The target is a sigma factor-like helix-turn-helix DNA-binding protein from Streptomyces, possibly a single domain of it.

Target sequence: MCWRQATPLDAPGENPIGEEDRQLLILLVSGLKDEAIARQLGWSVRTMRRRMSRLLESLGAANRFQAGVIAARSGWL

The binder is an antibody Fv, starting as: VH: DVKLQESGGGLVQPGGSLKLSCAASGFTFSSYHMSWVRQTPEKRLEWVAYIGIYLNLKYYPDTVKGRFTISRDNAKNTLYLQMNSLKEDTAMYYCARGPGVGSKGSGMDVWGAGTTVTVSS VL: DIQMTQSPSSLSASLGGKVTITCKASQDIIDVLAWYQHKPGKGPRLLIHYADELAPGIPSRFSGSGSGRDYSFSISNLEPEDIATYYCLQHRNGYTFGGGTKLEIK

Here is the predicted structure of the unmutated complex.
Amino acid sequence: MCWRQATPLDAPGENPIGEEDRQLLILLVSGLKDEAIARQLGWSVRTMRRRMSRLLESLGAANRFQAGVIAARSGWL
Amino acid sequence: DVKLQESGGGLVQPGGSLKLSCAASGFTFSSYHMSWVRQTPEKRLEWVAYIGIYLNLKYYPDTVKGRFTISRDNAKNTLYLQMNSLKEDTAMYYCARGPGVGSKGSGMDVWGAGTTVTVSS
Amino acid sequence: DIQMTQSPSSLSASLGGKVTITCKASQDIIDVLAWYQHKPGKGPRLLIHYADELAPGIPSRFSGSGSGRDYSFSISNLEPEDIATYYCLQHRNGYTFGGGTKLEIK
């Protein structure tokens, strides 16, 4: 059989997060500590923490673990 | 023209139940996290329920956990609060819009005018 | 749980003046703090989020500052429409409001 399904069984949803938020999620799920995340993004630790808090709130996540689960289940990573 | 309108408040006996509704308009309701917040007679604001748009996540403070249930019907643009086993729950109840998908907002940026719940014997 | 202590509980000030309200958190909330205005018969209105960022459409005579556990909110050039009760909200972990500050203008 040599045909491909054009639409997956769980149709892709809209991808509502921006590239900066995606980069933050990638660094988060990589297990890096706050200082390392901030350094890789060229931000202060304070800026990284504020952006992380906004990201978690945007996802409705109570913690970083839930944010990672939401991102994986939504196909954003 | 973003608007939230609460309804369903009233007088109820201790141990009773009541269901509040919040009609939303002027925005894509299904894309926003939502909360219920109450103001007590002492003028304190207390968060009482949160419903997200991912993973069916719902959160409650210990004061109402197990008695209150938040739910939403995205097809009707309506948020609900089922309140059971009512006791010291007299308050003005507000519906509040949280952040949306891809939004830069934080906290609760749009609120209704509230509906009053009175629990009296 | 994070407790919020808001001071003072009430204030009285003159038109055109300036007032400052404080909130202290029981632990570091990393600037995840909002300020609300509440008038009778209406829902609360978001003024400031993330400690120091004005919400859309809010005049710059409202301002916020602070870090860690200690936060301040100020209104300069007081106007009659500023008569209200003001609340802080931490939303780093759960949601906890301060006790409120009732502002009167003489």

The target's site is mostly helical. It offers an arginine cluster (R46, R49, R50, R54), a polar stretch at E57 and S58, a hydrophobic patch (L59, V69, I70, W76), and loops around P16 and G60. Numbering runs sequentially along each chain, rather than by an antibody scheme. All structures and binding effects here are computed, not measured.

## Trial 1

Q: Do heavy-chain Y54R and G100H weaken the interaction with the target?

A: Yes, the predicted interaction is far weaker. In the template, our running best, heavy-chain Y54 rests against target L59, I70 and W76, while heavy-chain G100 grazes target S58. The variant has no reliable pose. A charge on that hydrophobic patch is plausibly costly, though either edit could be responsible.

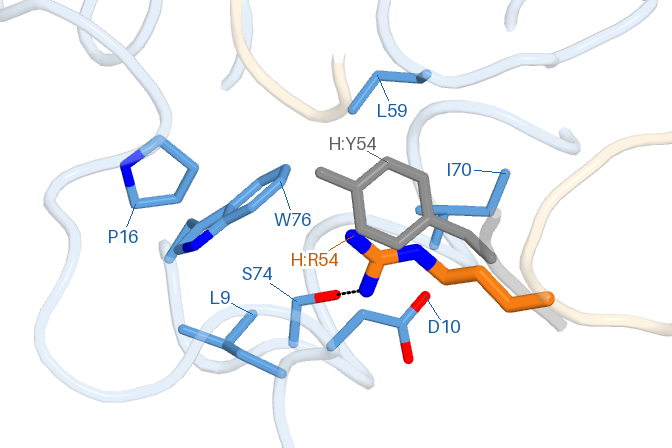
Heavy-chain Y54R near target L59, I70 and W76, with the old side chain gray, the new one orange and target residues blue. Only one of the repeated predictions is pictured each time, with dashes for its possible hydrogen bonds; the text counts only contacts that most of the models share.

## Trial 2

Q: True or false: with heavy-chain Y59L and light-chain Y50R and E53W, the binder no longer binds as well as the template.

A: True, predicted binding falls sharply. In the template, heavy-chain Y59 hydrogen-bonds to target A62 and Q66, light-chain Y50 to target R54 and E57, and light-chain E53 forms salt bridges with target R50 and R54. The new contacts are uncertain, but removing an acid and adding a base beside arginines probably invites repulsion.

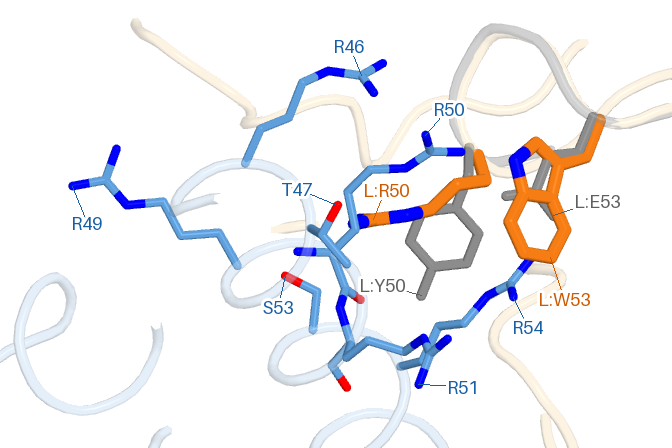
Light-chain Y50R and E53W, overlaid on the template's pose, near target R50 and R54.

## Trial 3

Q: Consider heavy-chain Y50E and P99K. Worth it?

A: Probably not; binding is predicted to fall steeply. Heavy-chain Y50 lies against target G60, and heavy-chain P99 against target E57. Lysine might seem a partner for that glutamate, but no dependable pose emerges. Losing the ring's packing or proline's hold on loop shape may matter more.

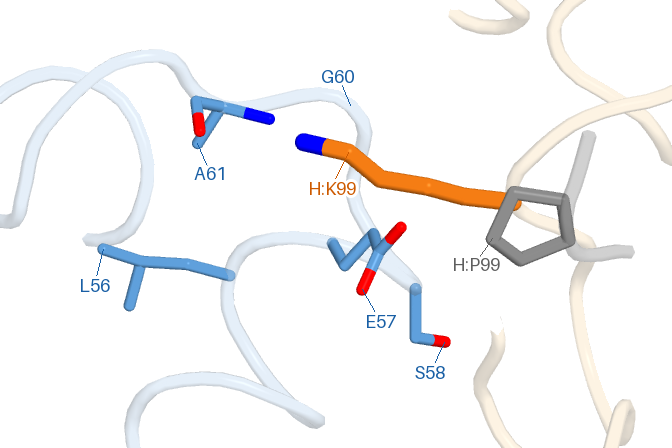
Heavy-chain P99K, overlaid on the template's pose, near target E57 and S58.

## Trial 4

Q: Are heavy-chain Y54N and G107A with light-chain E53I a gain-of-affinity combination?

A: No, predicted affinity drops greatly. The edits remove the ring on the target's hydrophobic patch and the acid pairing with target R50 and R54. They also enlarge heavy-chain G107, whose backbone hydrogen-bonds to target E57. With no trustworthy pose, each remains a suspect.

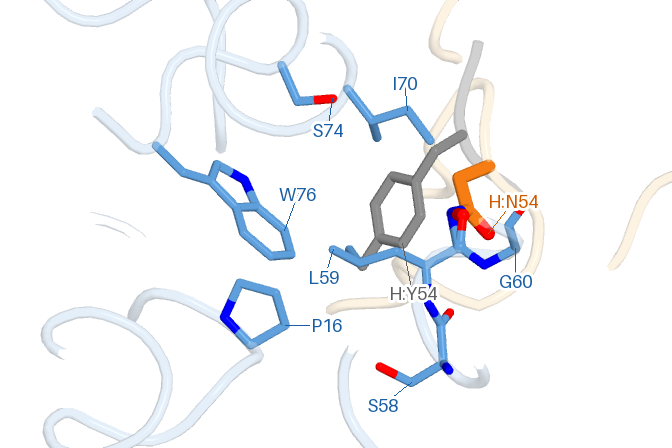
Heavy-chain Y54N near target L59, I70 and W76.

## Trial 5

Q: Do heavy-chain L55I and S106R weaken the interaction?

A: Yes, the modelled interaction weakens severely. Heavy-chain L55 nestles against target V69, I70 and R73, and heavy-chain S106 brushes target E57. The variant cannot be placed with confidence. Isoleucine's earlier branching may fit poorly, or arginine may crowd the loop.

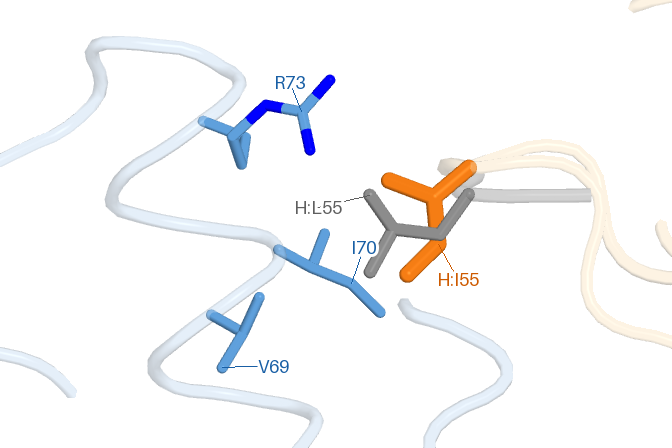
Heavy-chain L55I, overlaid on the template's pose, near target V69, I70 and R73.

## Trial 6

Q: True or false: with heavy-chain Y59F, the binder no longer binds as well as the template.

A: False; it is predicted to bind about as well. The ring stays against target A62, but without the hydroxyl its hydrogen bonds to target A62 and Q66 disappear. Perhaps compensating, heavy-chain V101 gains a backbone hydrogen bond with target S58 and packing against target L59 and W76. The template keeps tyrosine.

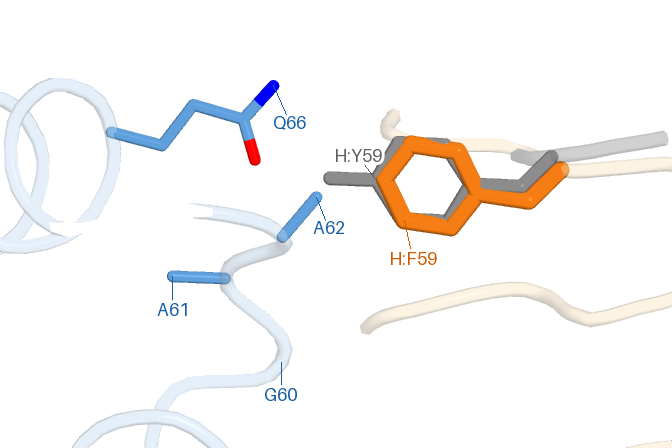
Heavy-chain Y59F near target A62 and Q66.

## Trial 7

Q: How about heavy-chain Y50E and L55Y? Worth it?

A: Probably not; a large loss of binding is expected. The new pose is unresolved, but glutamate replaces the ring covering target G60, and tyrosine may be too bulky for leucine's place against target V69 and I70. Heavy-chain Y50E again accompanies a loss, without being isolated.

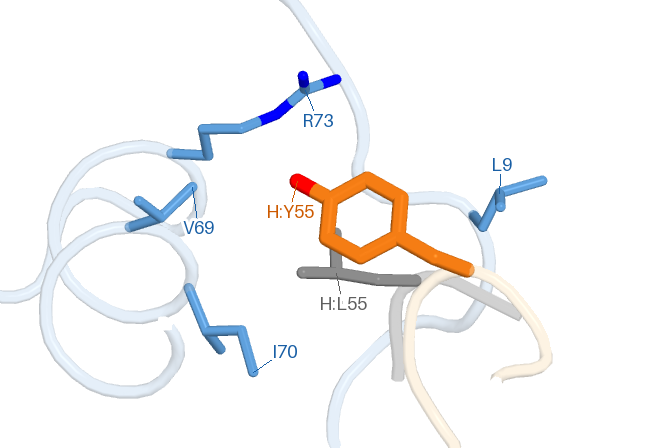
Heavy-chain L55Y near target V69, I70 and R73.

## Trial 8

Q: Are heavy-chain H33N and light-chain R92K a gain-of-affinity pair?

A: Yes, predicted affinity improves. The histidine hydrogen-bonds to the target backbone at S58 and G60; the smaller asparagine bonds at E57 and S58, perhaps a closer fit. Heavy-chain P99 adds packing against target S58. Light-chain K92 just reaches target S53, whereas arginine has no steady contact. Neither edit earns sole credit, and both enter the template.

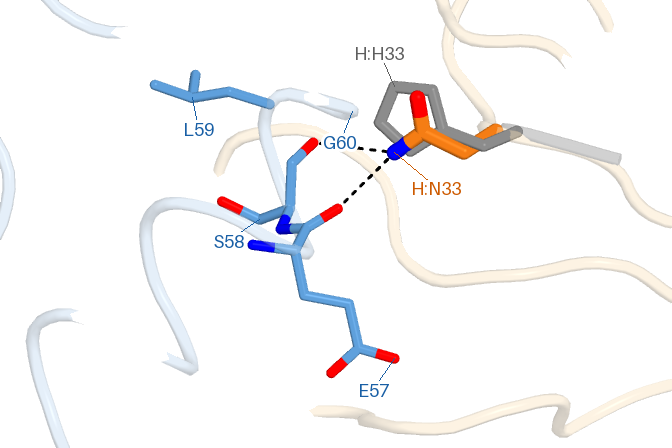
Heavy-chain H33N near target E57, S58 and G60.

## Trial 9

Q: Consider heavy-chain Y50F and G102R with light-chain V32A. Worth it?

A: Probably, yes. A gain in binding is predicted. Heavy-chain F50 still covers target G60, suggesting the hydroxyl is dispensable. Where glycine only skims target P16, heavy-chain R102 lies against it and hydrogen-bonds to its backbone. Light-chain A32 gives up a faint contact with target S53. The arginine is a tempting but unproven explanation. All three edits carry forward.

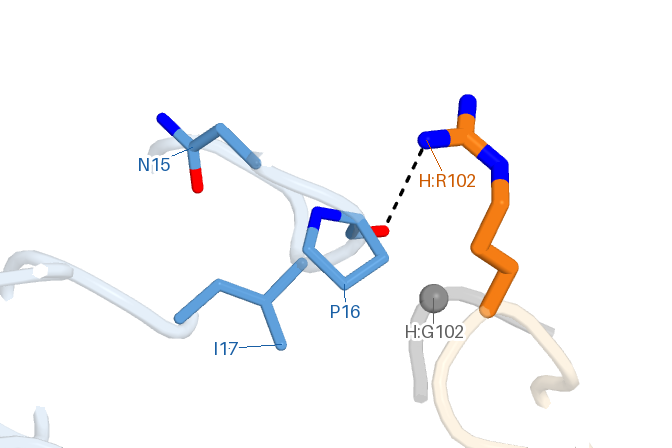
Heavy-chain G102R near target N15, P16 and I17.

## Trial 10

Q: Does light-chain D31L weaken the interaction?

A: Yes, it is predicted to weaken it greatly. Aspartate forms salt bridges with target R46 and R50; leucine merely leans on target R46, and light-chain I30 loses its packing against target R50. This lone edit is good evidence that the arginine cluster favors a negative partner here.

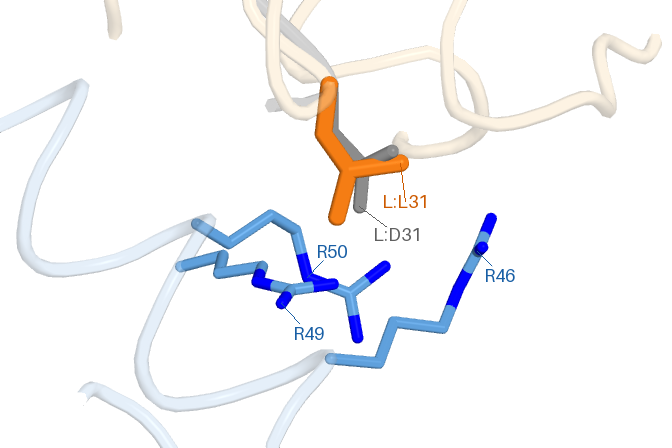
Light-chain D31L near target R46 and R50, with the old binder overlaid on the new pose.

## Trial 11

Q: True or false: with heavy-chain R102M and G107H and light-chain E53Y, the binder no longer binds as well as the template.

A: True, computed binding is much poorer. Heavy-chain M102 loses the hydrogen bond to target P16, and light-chain Y53 trades salt bridges for packing against target R50. Heavy-chain H107 still hydrogen-bonds to target E57, but the pose shifts, and heavy-chain K104 loses its backbone bond to target R54. New contacts, including heavy-chain S31 with target N15, apparently cannot compensate.

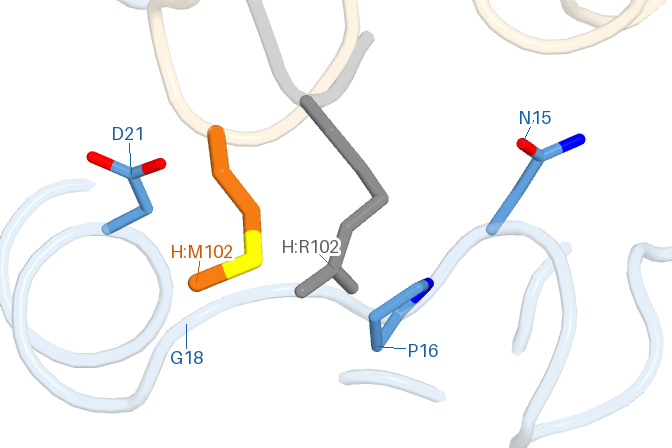
Heavy-chain R102M near target P16, G18 and D21.

## Trial 12

Q: Do heavy-chain F50L, P99K and R102S bring a gain in affinity?

A: No, expected affinity is far lower. These edits replace the ring on target G60, the proline against target E57 and S58, and the arginine on target P16. No convincing pose remains, so contacts cannot show which change matters most.

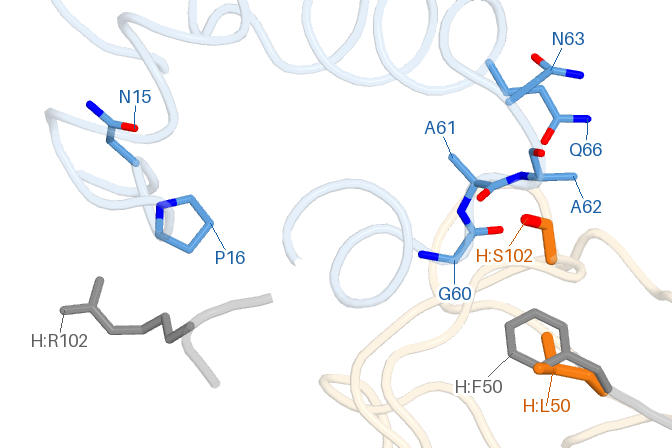
Heavy-chain R102S and F50L, overlaid on the template's pose, near target P16 and G60.

## Trial 13

Q: Do heavy-chain N33D and P99L weaken the interaction?

A: Yes, the prediction is a much weaker interaction. Both original residues meet target E57 and S58, and the variant's placement is uncertain. Aspartate cannot donate hydrogen bonds as asparagine does and may repel target E57, while losing proline may loosen the loop.

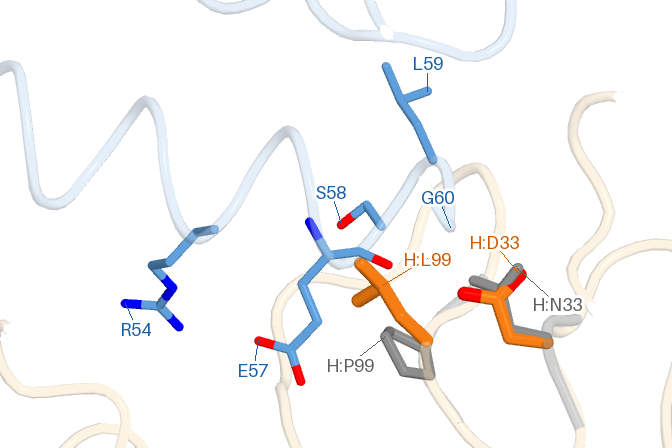
Heavy-chain N33D and P99L, overlaid on the template's pose, near target E57 and S58.

## Trial 14

Q: True or false: with heavy-chain S106G, the binder no longer binds as well as the template.

A: False; it is now predicted to bind better. Serine and glycine both only graze target E57, so the benefit seems indirect. Light-chain Y50 gains a hydrogen bond to target E57 while losing packing against target R50, and light-chain K92 settles against target S53. Glycine may give its neighbors room to adjust. The edit joins the template.

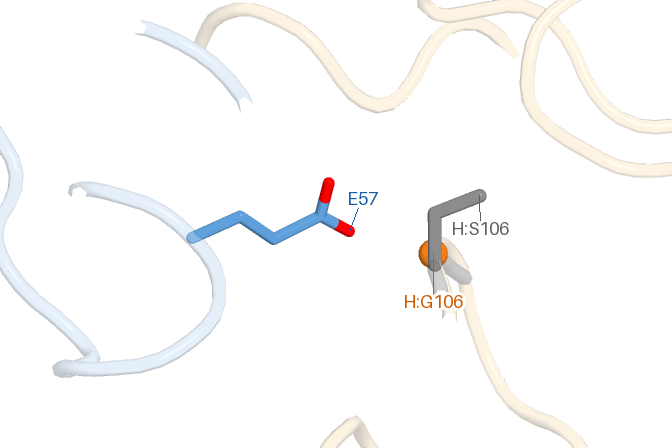
Heavy-chain S106G near target E57.

## Trial 15

Q: How about light-chain H91Y? Worth it?

A: Probably not; binding is predicted to drop sharply. Histidine both touches and hydrogen-bonds to target E57; tyrosine keeps only the packing, perhaps because it is too long. Heavy-chain K104 also loses its bonds to target D21 and R54, and light-chain K92 its packing against target S53, although heavy-chain R102 regains a hydrogen bond to target P16.

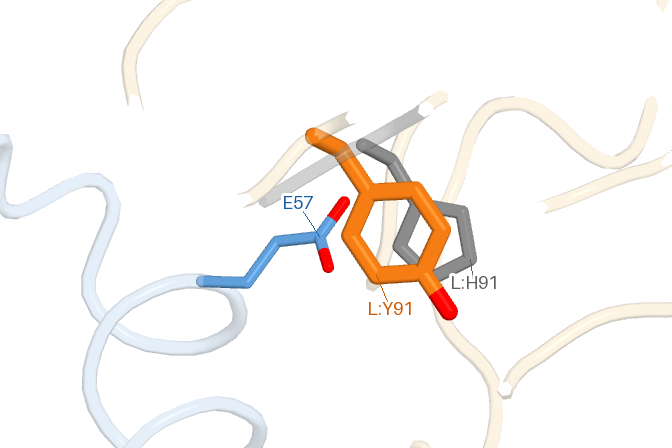
Light-chain H91Y near target E57.

## Trial 16

Q: Are heavy-chain Y54L and G106Y a gain-of-affinity pair?

A: No, they greatly reduce predicted affinity. Heavy-chain L54 keeps contact with target I70 but loses target W76. Heavy-chain Y106, despite its bulk, still only brushes target E57. Light-chain Y50 regains packing against target R50, but heavy-chain K104 loses its salt bridge with target D21. Reduced hydrophobic cover or loop crowding could explain the loss.

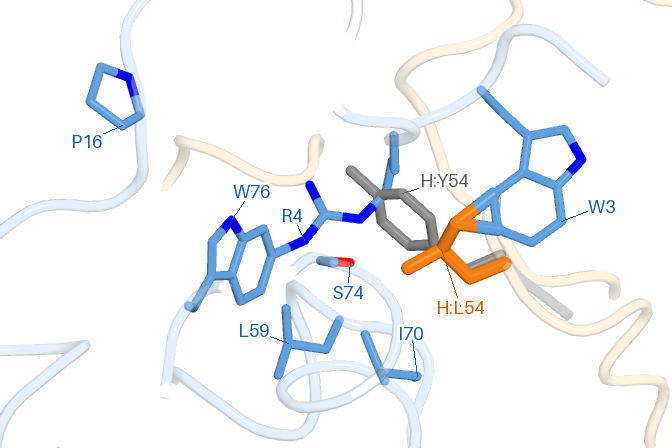
Heavy-chain Y54L near target I70 and W76.

## What this target wants

The best design comes from trial 14 and carries heavy-chain H33N, Y50F, G102R and S106G with light-chain V32A and R92K. Its interface is confidently modelled, and it is predicted to bind far better than the start.

Its sequence: VH: DVKLQESGGGLVQPGGSLKLSCAASGFTFSSYNMSWVRQTPEKRLEWVAFIGIYLNLKYYPDTVKGRFTISRDNAKNTLYLQMNSLKEDTAMYYCARGPGVRSKGGGMDVWGAGTTVTVSS VL: DIQMTQSPSSLSASLGGKVTITCKASQDIIDALAWYQHKPGKGPRLLIHYADELAPGIPSRFSGSGSGRDYSFSISNLEPEDIATYYCLQHKNGYTFGGGTKLEIK

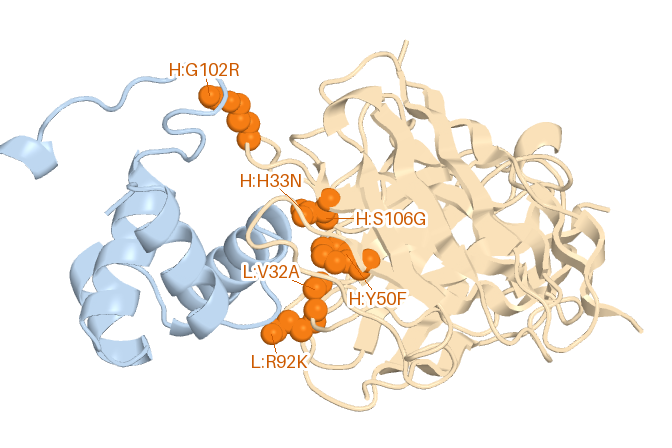
The final complex, with the target pale blue, the binder pale orange and side chains that differ from the start as orange spheres.

The predictions favor acids facing the target's arginines: light-chain D31, D52 and E53, with the clearest evidence for D31. Around target E57 and S58, they favor well-placed hydrogen bonds from light-chain H91 and Y50, heavy-chain N33 and the backbone of heavy-chain G107, supported by heavy-chain P99 and a glycine at heavy-chain 106.

For packing, they favor heavy-chain Y54 and L55 on the hydrophobic patch, and aromatic rings at heavy-chain 50 and 59, where hydroxyls appear optional. Long, basic heavy-chain R102 and K104 reach target P16 and D21, respectively.

They disfavor a hydrophobic replacement for light-chain D31 and a tyrosine at light-chain 91. Less certainly, because those edits come in groups, they disfavor removing light-chain E53, placing charges at heavy-chain 33, 50 or 54, replacing heavy-chain P99, and adding bulk at heavy-chain 106 or 107.